# Shaping a minibinder against a PIN domain

On this bacterial PIN domain-containing protein, nonpolar helix side chains lie beside loops with exposed backbone and scattered charges. A 70-residue minibinder covers that surface, mainly with its second and third helices.

Target: MTVGPFLADTHVILWSISDDRRLSEHHRAILASEAVVFASAASAWEIAIKRSIGKLNVPDDLTTLLPKMQFQPLAVTFQHANAVGGLPHHGDPFDRLLIAQAQVEKLSILTADPHFARYDVALA

Starting binder: MTYQEVLKAMYRKKKAEGAKLRGRLLKASHALQKYARDNGYDSEDALKEAIKAYLKFVDDYVIPERAANQ

A model of the two together, with the target as the first chain:
Amino acid sequence: MTVGPFLADTHVILWSISDDRRLSEHHRAILASEAVVFASAASAWEIAIKRSIGKLNVPDDLTTLLPKMQFQPLAVTFQHANAVGGLPHHGDPFDRLLIAQAQVEKLSILTADPHFARYDVALA
Amino acid sequence: MTYQEVLKAMYRKKKAEGAKLRGRLLKASHALQKYARDNGYDSEDALKEAIKAYLKFVDDYVIPERAANQ
């Protein structure tokens, strides 16, 4: 059985809403359970940016409805932002912030991206 | 069938089966996306319209239903 709490990466959020085939049965089971699943403000920011530059074709009110779809909102704090500086490697600033948040908040990240495995963070 | 009818049917089916809210929503979204694809609506704009219908369903049906049952 899944434990949690979890932090969904941006793709998992989007795939769950669109029922994308890339969303694994494992992640579907977690999302369908009573486990606590956070959605970060960093993901909302990433979605807004990608919409504004034409990289993502989704409704403009998508992220404001995430709590209504049972994602728990996770704010970005100064502690989260500072923790990014201690991460190894280089990479996508949105992903690095999610990793820092997960480390600080003791969350397991729901992701299909193998690059997250390069970091000291729980993955599901 | 309309998009709202597809969403409502699957949501109610899963609710009757005892599925939790996020699970019902996931299944409803899946049913709508499948219905759209099966009817030839698989363009990027068609996907956006299906997501808009899903969000409208959440706002117009699901939220009031939950409030009425509190």

Every structure and effect on binding here comes from computation, not experiment. Each step makes substitutions in the parent sequence, the best binder so far, and only improvements carry forward.

## 1. Positions 20 and 51

With lysine 20 to serine and isoleucine 51 to threonine, the predicted grip tightens greatly. In a binder loop, Ser20 keeps lysine's contact with target Glu34 and adds hydrogen bonds to the backbone of Ala32 and Ser33. On helix 3, Thr51 retains target Pro59 and also reaches Leu65. Both carry forward, though their contributions cannot be separated.

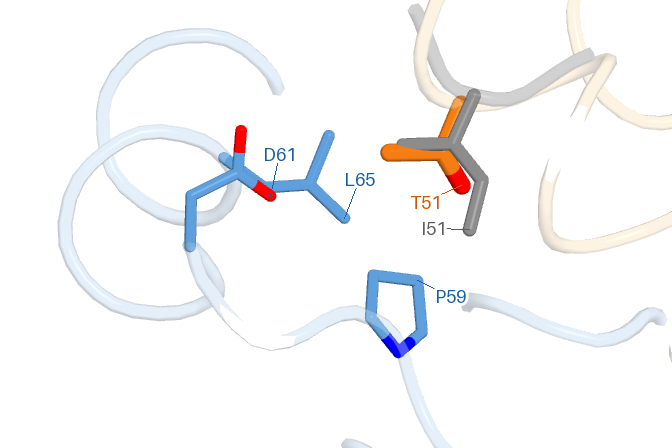
Isoleucine 51 to threonine near target Pro59, Asp61 and Leu65, with the old side chain gray, the new orange and target residues blue. These views use one predicted model apiece and draw its polar contacts as dashes; the text goes by what most predictions agree on, which may be fewer bonds.

## 2. Positions 22 and 58

Following arginine 22 to isoleucine and valine 58 to glutamine, predicted binding is far worse, with no reliable pose. In the parent sequence, Arg22 on helix 2 hydrogen-bonds to the backbone of target Leu31, Ser33, Ala35 and Gln70, which isoleucine's side chain cannot do. Replacing Val58, against target Lys68, may also hurt.

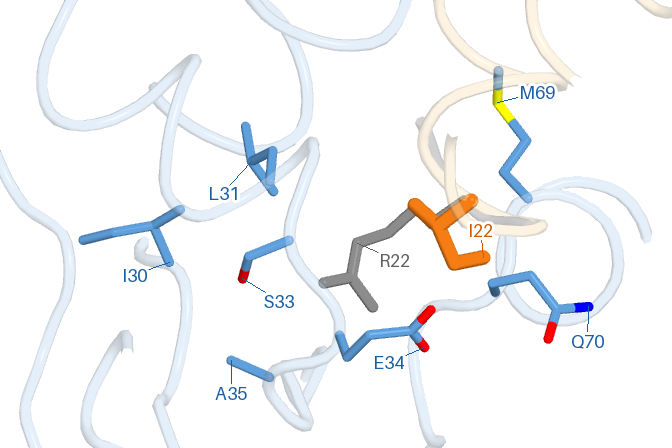
Arginine 22 to isoleucine, overlaid on the earlier pose near target Leu31, Ser33 and Gln70.

## 3. Positions 23 and 51

When it comes to glycine 23 to isoleucine and threonine 51 to isoleucine, modelled binding gets much worse. No dependable pose emerges. A branched side chain might crowd target Leu31 and Ala32, which glycine only grazes, but reverting position 51 could contribute too.

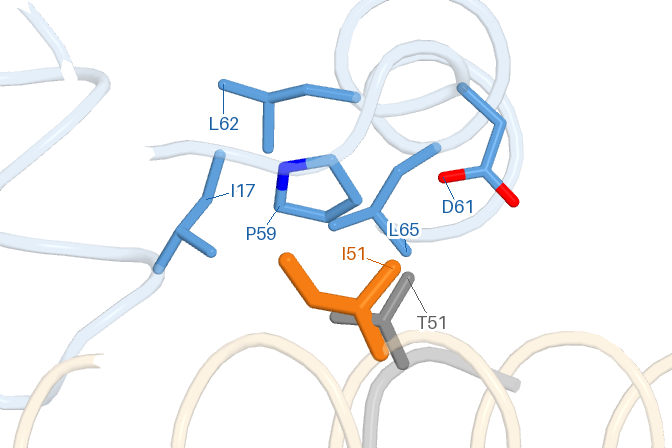
Threonine 51 to isoleucine near target Pro59, Asp61 and Leu65.

## 4. Positions 22 and 54

The variant with arginine 22 to phenylalanine and tyrosine 54 to phenylalanine is predicted to bind far less tightly. Its placement is uncertain. Both substitutions remove groups that hydrogen-bond to target backbone, at Lys68 in tyrosine's case, which may explain the drop.

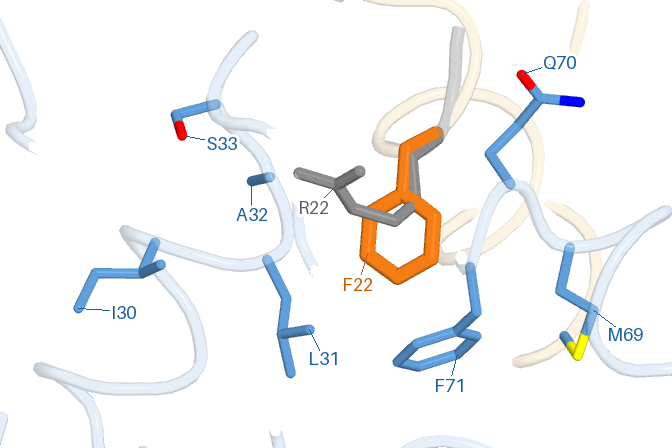
Arginine 22 to phenylalanine, overlaid on the earlier pose near target Leu31 and Gln70.

## 5. Position 30

Relative to the parent sequence, histidine 30 to tryptophan is expected to bind about the same. This helix 2 position keeps its hydrogen bond to target Ser16's backbone and its contact with Asp19, and adds Arg28. Contacts elsewhere come and go, and histidine stays.

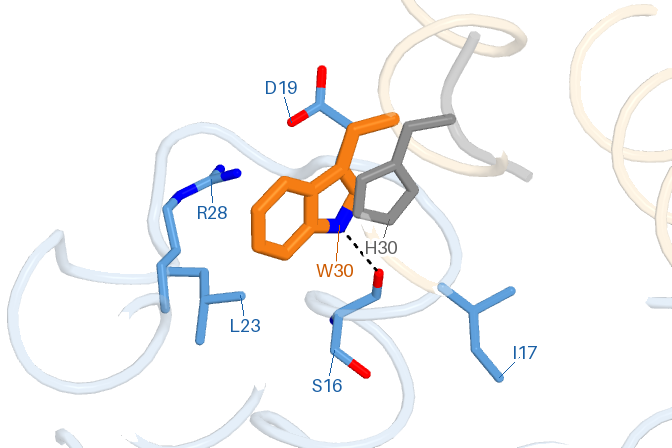
Histidine 30 to tryptophan near target Ser16, Asp19 and Arg28.

## 6. Position 21

If leucine 21 to isoleucine goes ahead, the parent sequence remains the better predicted binder. Either residue touches target Gln70, but binder Leu26 loses target Met69. Branching nearer the backbone may disturb how helix 2 sits.

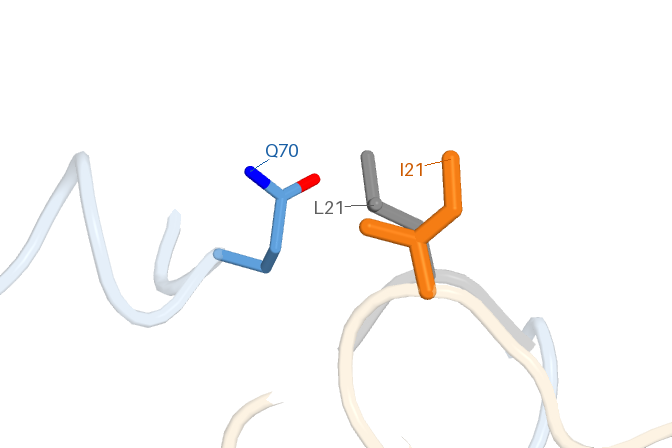
Leucine 21 to isoleucine beside target Gln70.

## 7. Positions 33 and 47

With glutamine 33 to tyrosine and leucine 47 to arginine, the computed grip loosens sharply. Tyr33 preserves the hydrogen bond to target Ile17's backbone. Arg47, however, gives up leucine's contact with target Pro59 and only brushes Ser18. A charge may suit that spot poorly, though this step does not isolate it.

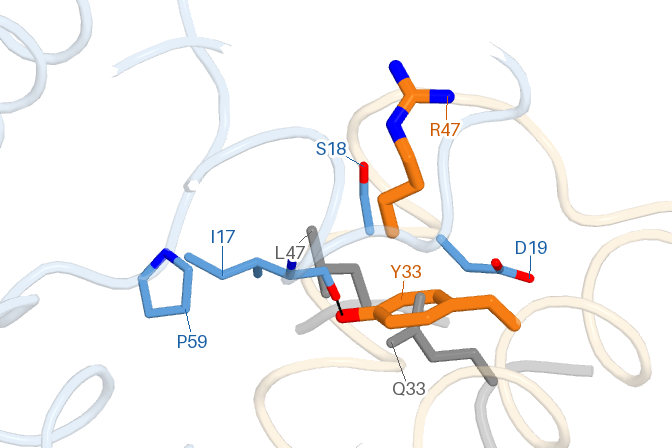
Glutamine 33 to tyrosine and leucine 47 to arginine near target Ile17, Ser18 and Pro59.

## 8. Positions 23 and 42

Following glycine 23 to aspartate and aspartate 42 to serine, the target is predicted to be bound better. Asp23 rests against target Ala32, which glycine hardly reaches, and binder Leu25 gains target Met69. Loop position 42 has no lasting contact either way. Replacing flexible glycine may also steady the helix, but credit is uncertain. Both carry forward.

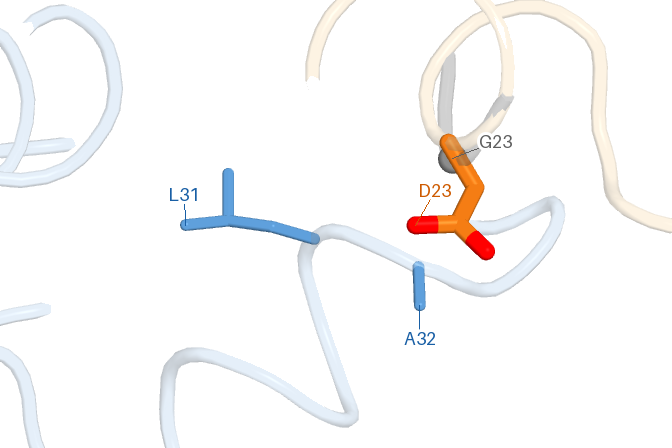
Glycine 23 to aspartate beside target Leu31 and Ala32.

## 9. Positions 29 and 47

As for serine 29 to glutamate with leucine 47 to methionine, computed binding gets far worse, leaving no trustworthy pose. Glutamate may bring charge too near nonpolar target Ile17 and Met69, or methionine may fit Pro59 less well.

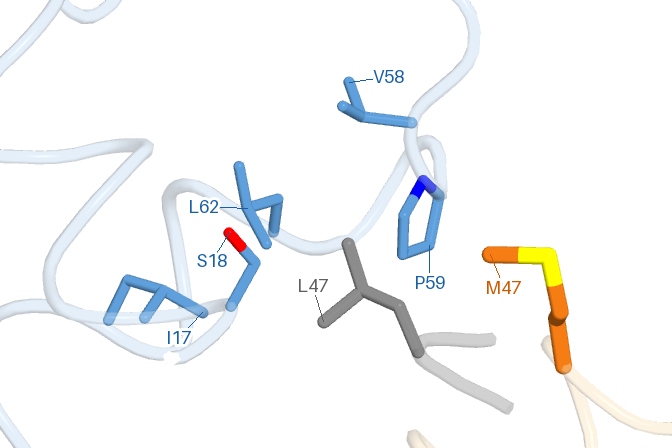
Leucine 47 to methionine, overlaid on the earlier pose near target Ser18 and Pro59.

## 10. Position 25

The leucine 25 to methionine variant is modelled as binding less tightly. The side chain trades target Met69 for Gln70, suggesting that the nonpolar partner is worth more.

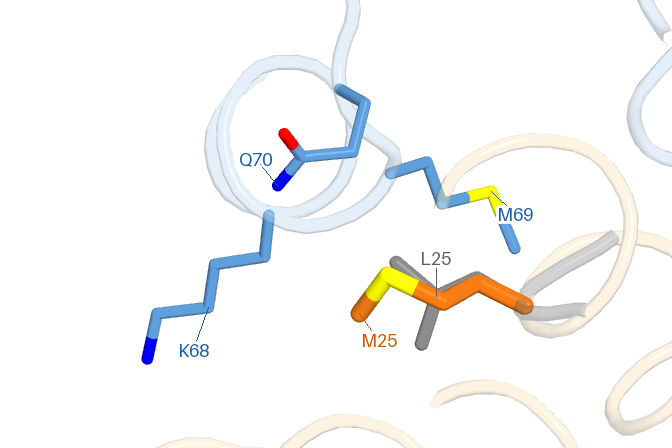
Leucine 25 to methionine near target Met69 and Gln70.

## 11. Position 30

Relative to the parent sequence, histidine 30 to glutamine is expected to bind far worse. Contacts with target Ser16 and Asp19 persist, so they do not explain the loss. Since tryptophan is tolerated, an aromatic ring may matter.

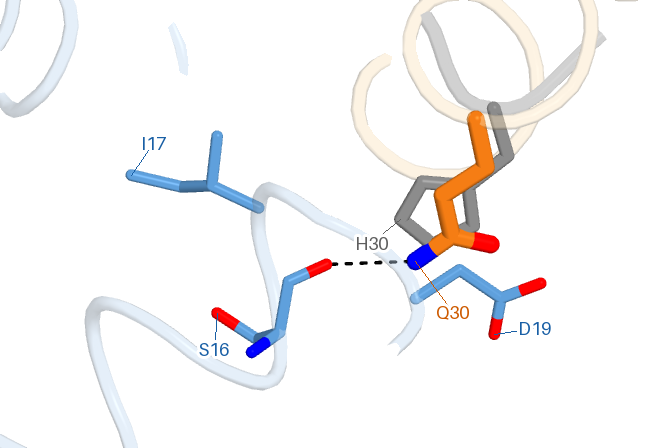
Histidine 30 to glutamine near target Ser16 and Asp19.

## 12. Positions 51 and 59

If threonine 51 to arginine and aspartate 59 to arginine go ahead, the parent sequence is by far the better predicted binder. The variant cannot be placed reliably. Arg59 would replace a salt bridge to target Lys68 with likely repulsion, while Arg51 may crowd target Pro59.

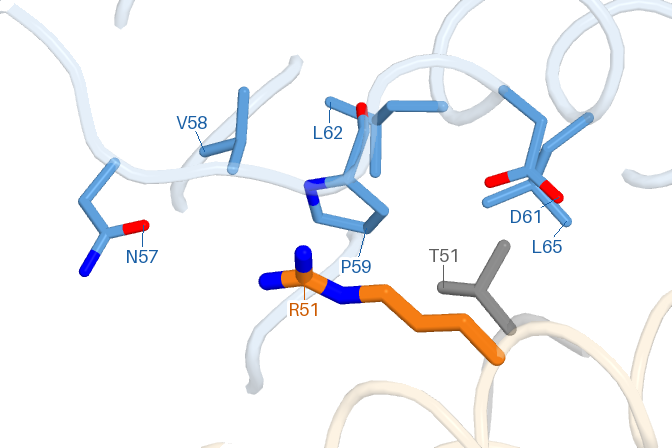
Threonine 51 to arginine, overlaid on the earlier pose near target Pro59 and Leu65.

## 13. Positions 47 and 55

With leucine 47 to phenylalanine and leucine 55 to tyrosine, the modelled grip loosens. Phe47 adds target Ile17 and Val58, and Tyr55 adds hydrogen bonds to the backbone of target Asp61 and Leu65. Binder Arg22 loses its bond to target Ile30, perhaps because the larger rings nudge the interface. More contacts need not mean a better fit.

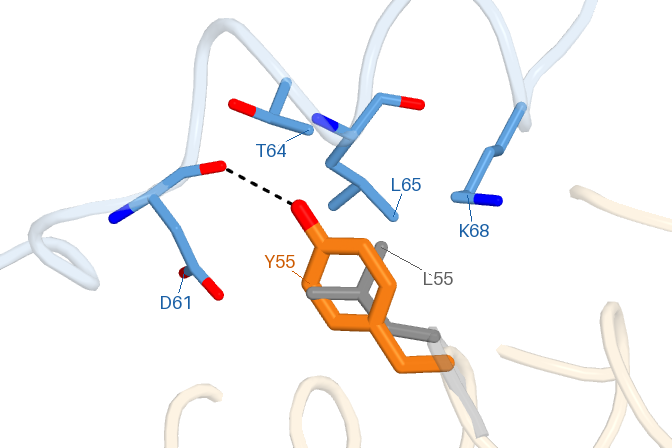
Leucine 55 to tyrosine near target Asp61, Leu65 and Lys68.

## 14. Position 54

Following tyrosine 54 to alanine, predicted binding improves. Alanine only skims target Leu65, giving up Met69 and the hydrogen bond to Lys68. Yet binder Leu26, Thr51 and Leu55 gain target Ile17, Asp61 and Thr64, respectively, so the helices may settle better without tyrosine. Alanine carries forward.

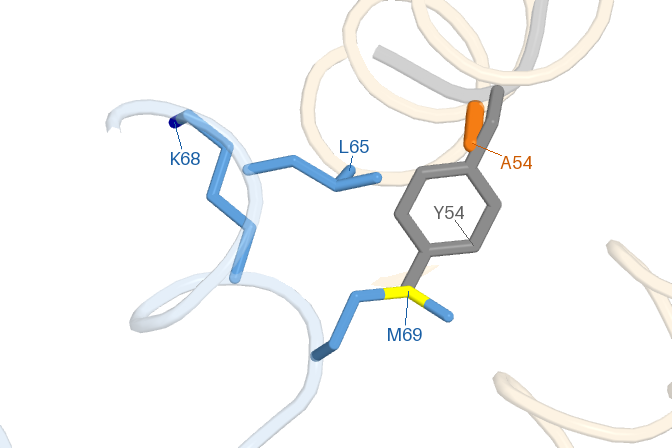
Tyrosine 54 to alanine near target Leu65, Lys68 and Met69.

## 15. Positions 36 and 54

When it comes to alanine 36 to leucine and alanine 54 to phenylalanine, computed binding stays about level, and neither is kept. Position 36 still makes no stable contact, while Phe54 meets target Leu65, Lys68 and Met69. Tyrosine's drawback may therefore be its hydroxyl more than its size, though Leu36 clouds the comparison.

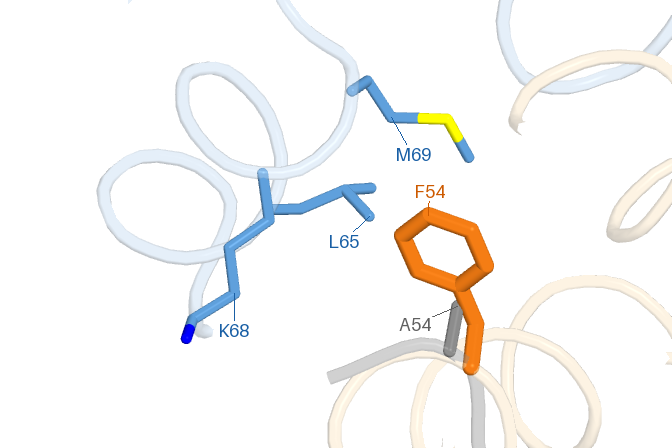
Alanine 54 to phenylalanine near target Leu65, Lys68 and Met69.

## 16. Positions 23 and 59

The variant with aspartate 23 to glutamate and aspartate 59 to leucine is predicted to bind much less tightly, and its pose is unresolved. Leucine cannot form the salt bridge to target Lys68, a plausible cause, although the longer Glu23 might also fit poorly against target Ala32.

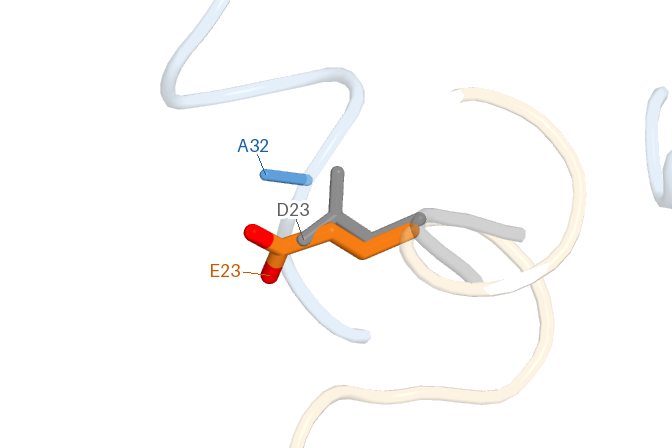
Aspartate 23 to glutamate, overlaid on the earlier pose beside target Ala32.

## 17. Position 29

Relative to the parent sequence, serine 29 to phenylalanine is expected to bind about equally. Where serine makes only glancing contact, the ring lies against target Ile17, Leu65 and Met69. Binder Leu26 loses target Ile17, possibly cancelling the gain. Serine stays.

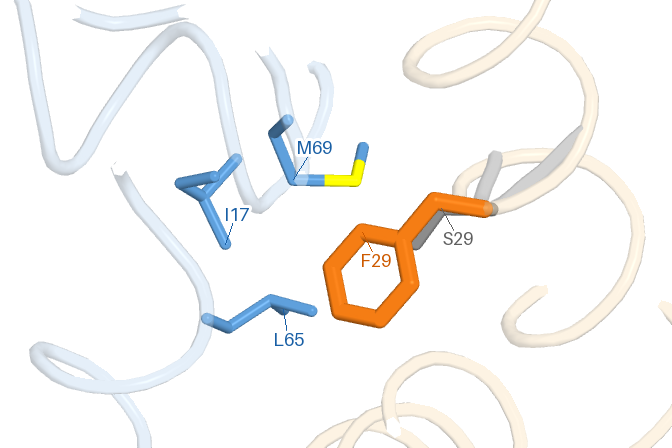
Serine 29 to phenylalanine near target Ile17, Leu65 and Met69.

## 18. Positions 20 and 29

If serine 20 to tyrosine and serine 29 to tyrosine go ahead, the parent sequence stays far ahead in predicted binding. The pose moves, and neither tyrosine holds a target contact. Losing Ser20's hydrogen bonds to target backbone may contribute, as may either bulky ring.

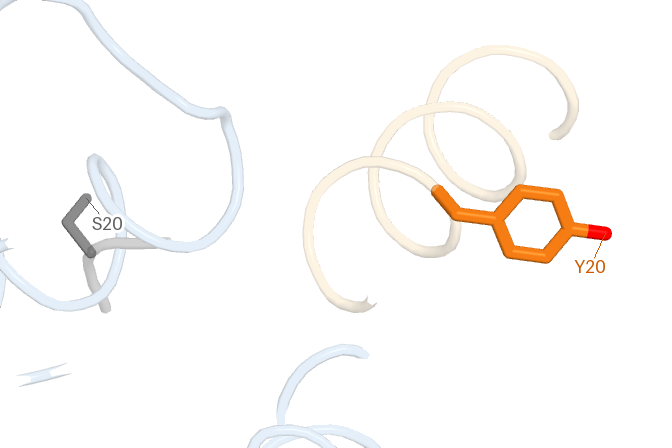
Serine 20 to tyrosine, with the old binder overlaid on the new pose.

## What this target wants

The best design, from step 14, carries Ser20, Asp23, Ser42, Thr51 and Ala54, and is predicted to bind far better than the start.

Final binder: MTYQEVLKAMYRKKKAEGASLRDRLLKASHALQKYARDNGYSSEDALKEATKAALKFVDDYVIPERAANQ

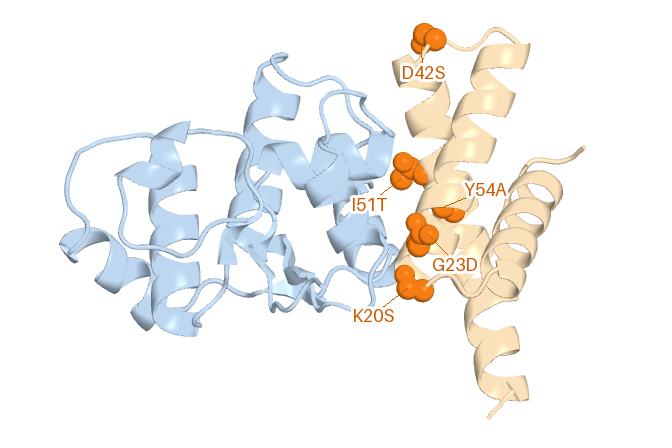
The final complex, with the target pale blue, the binder pale orange and side chains that differ from the start as orange spheres.

The predictions favor a binder that hydrogen-bonds to exposed target backbone: Ser20 and Arg22 around target Ser33, and His30 and Gln33 at target Ser16 and Ile17. Binder position 30 appears to need an aromatic ring, and Asp23 sits well against target Ala32.

For packing, they favor binder leucines at 21, 25, 26, 47 and 55, along with Thr51, covering target Ile17, Pro59, Leu65, Met69 and Gln70. Binder Asp59 supplies a negative charge for target Lys68, and position 54 does better with alanine than tyrosine.

They disfavor even conservative swaps such as isoleucine at binder position 21 or methionine at 25. Paired substitutions also argue, less directly, against removing Arg22 or Asp59, putting charges at 29, 47 or 51, or enlarging 47 and 55 together.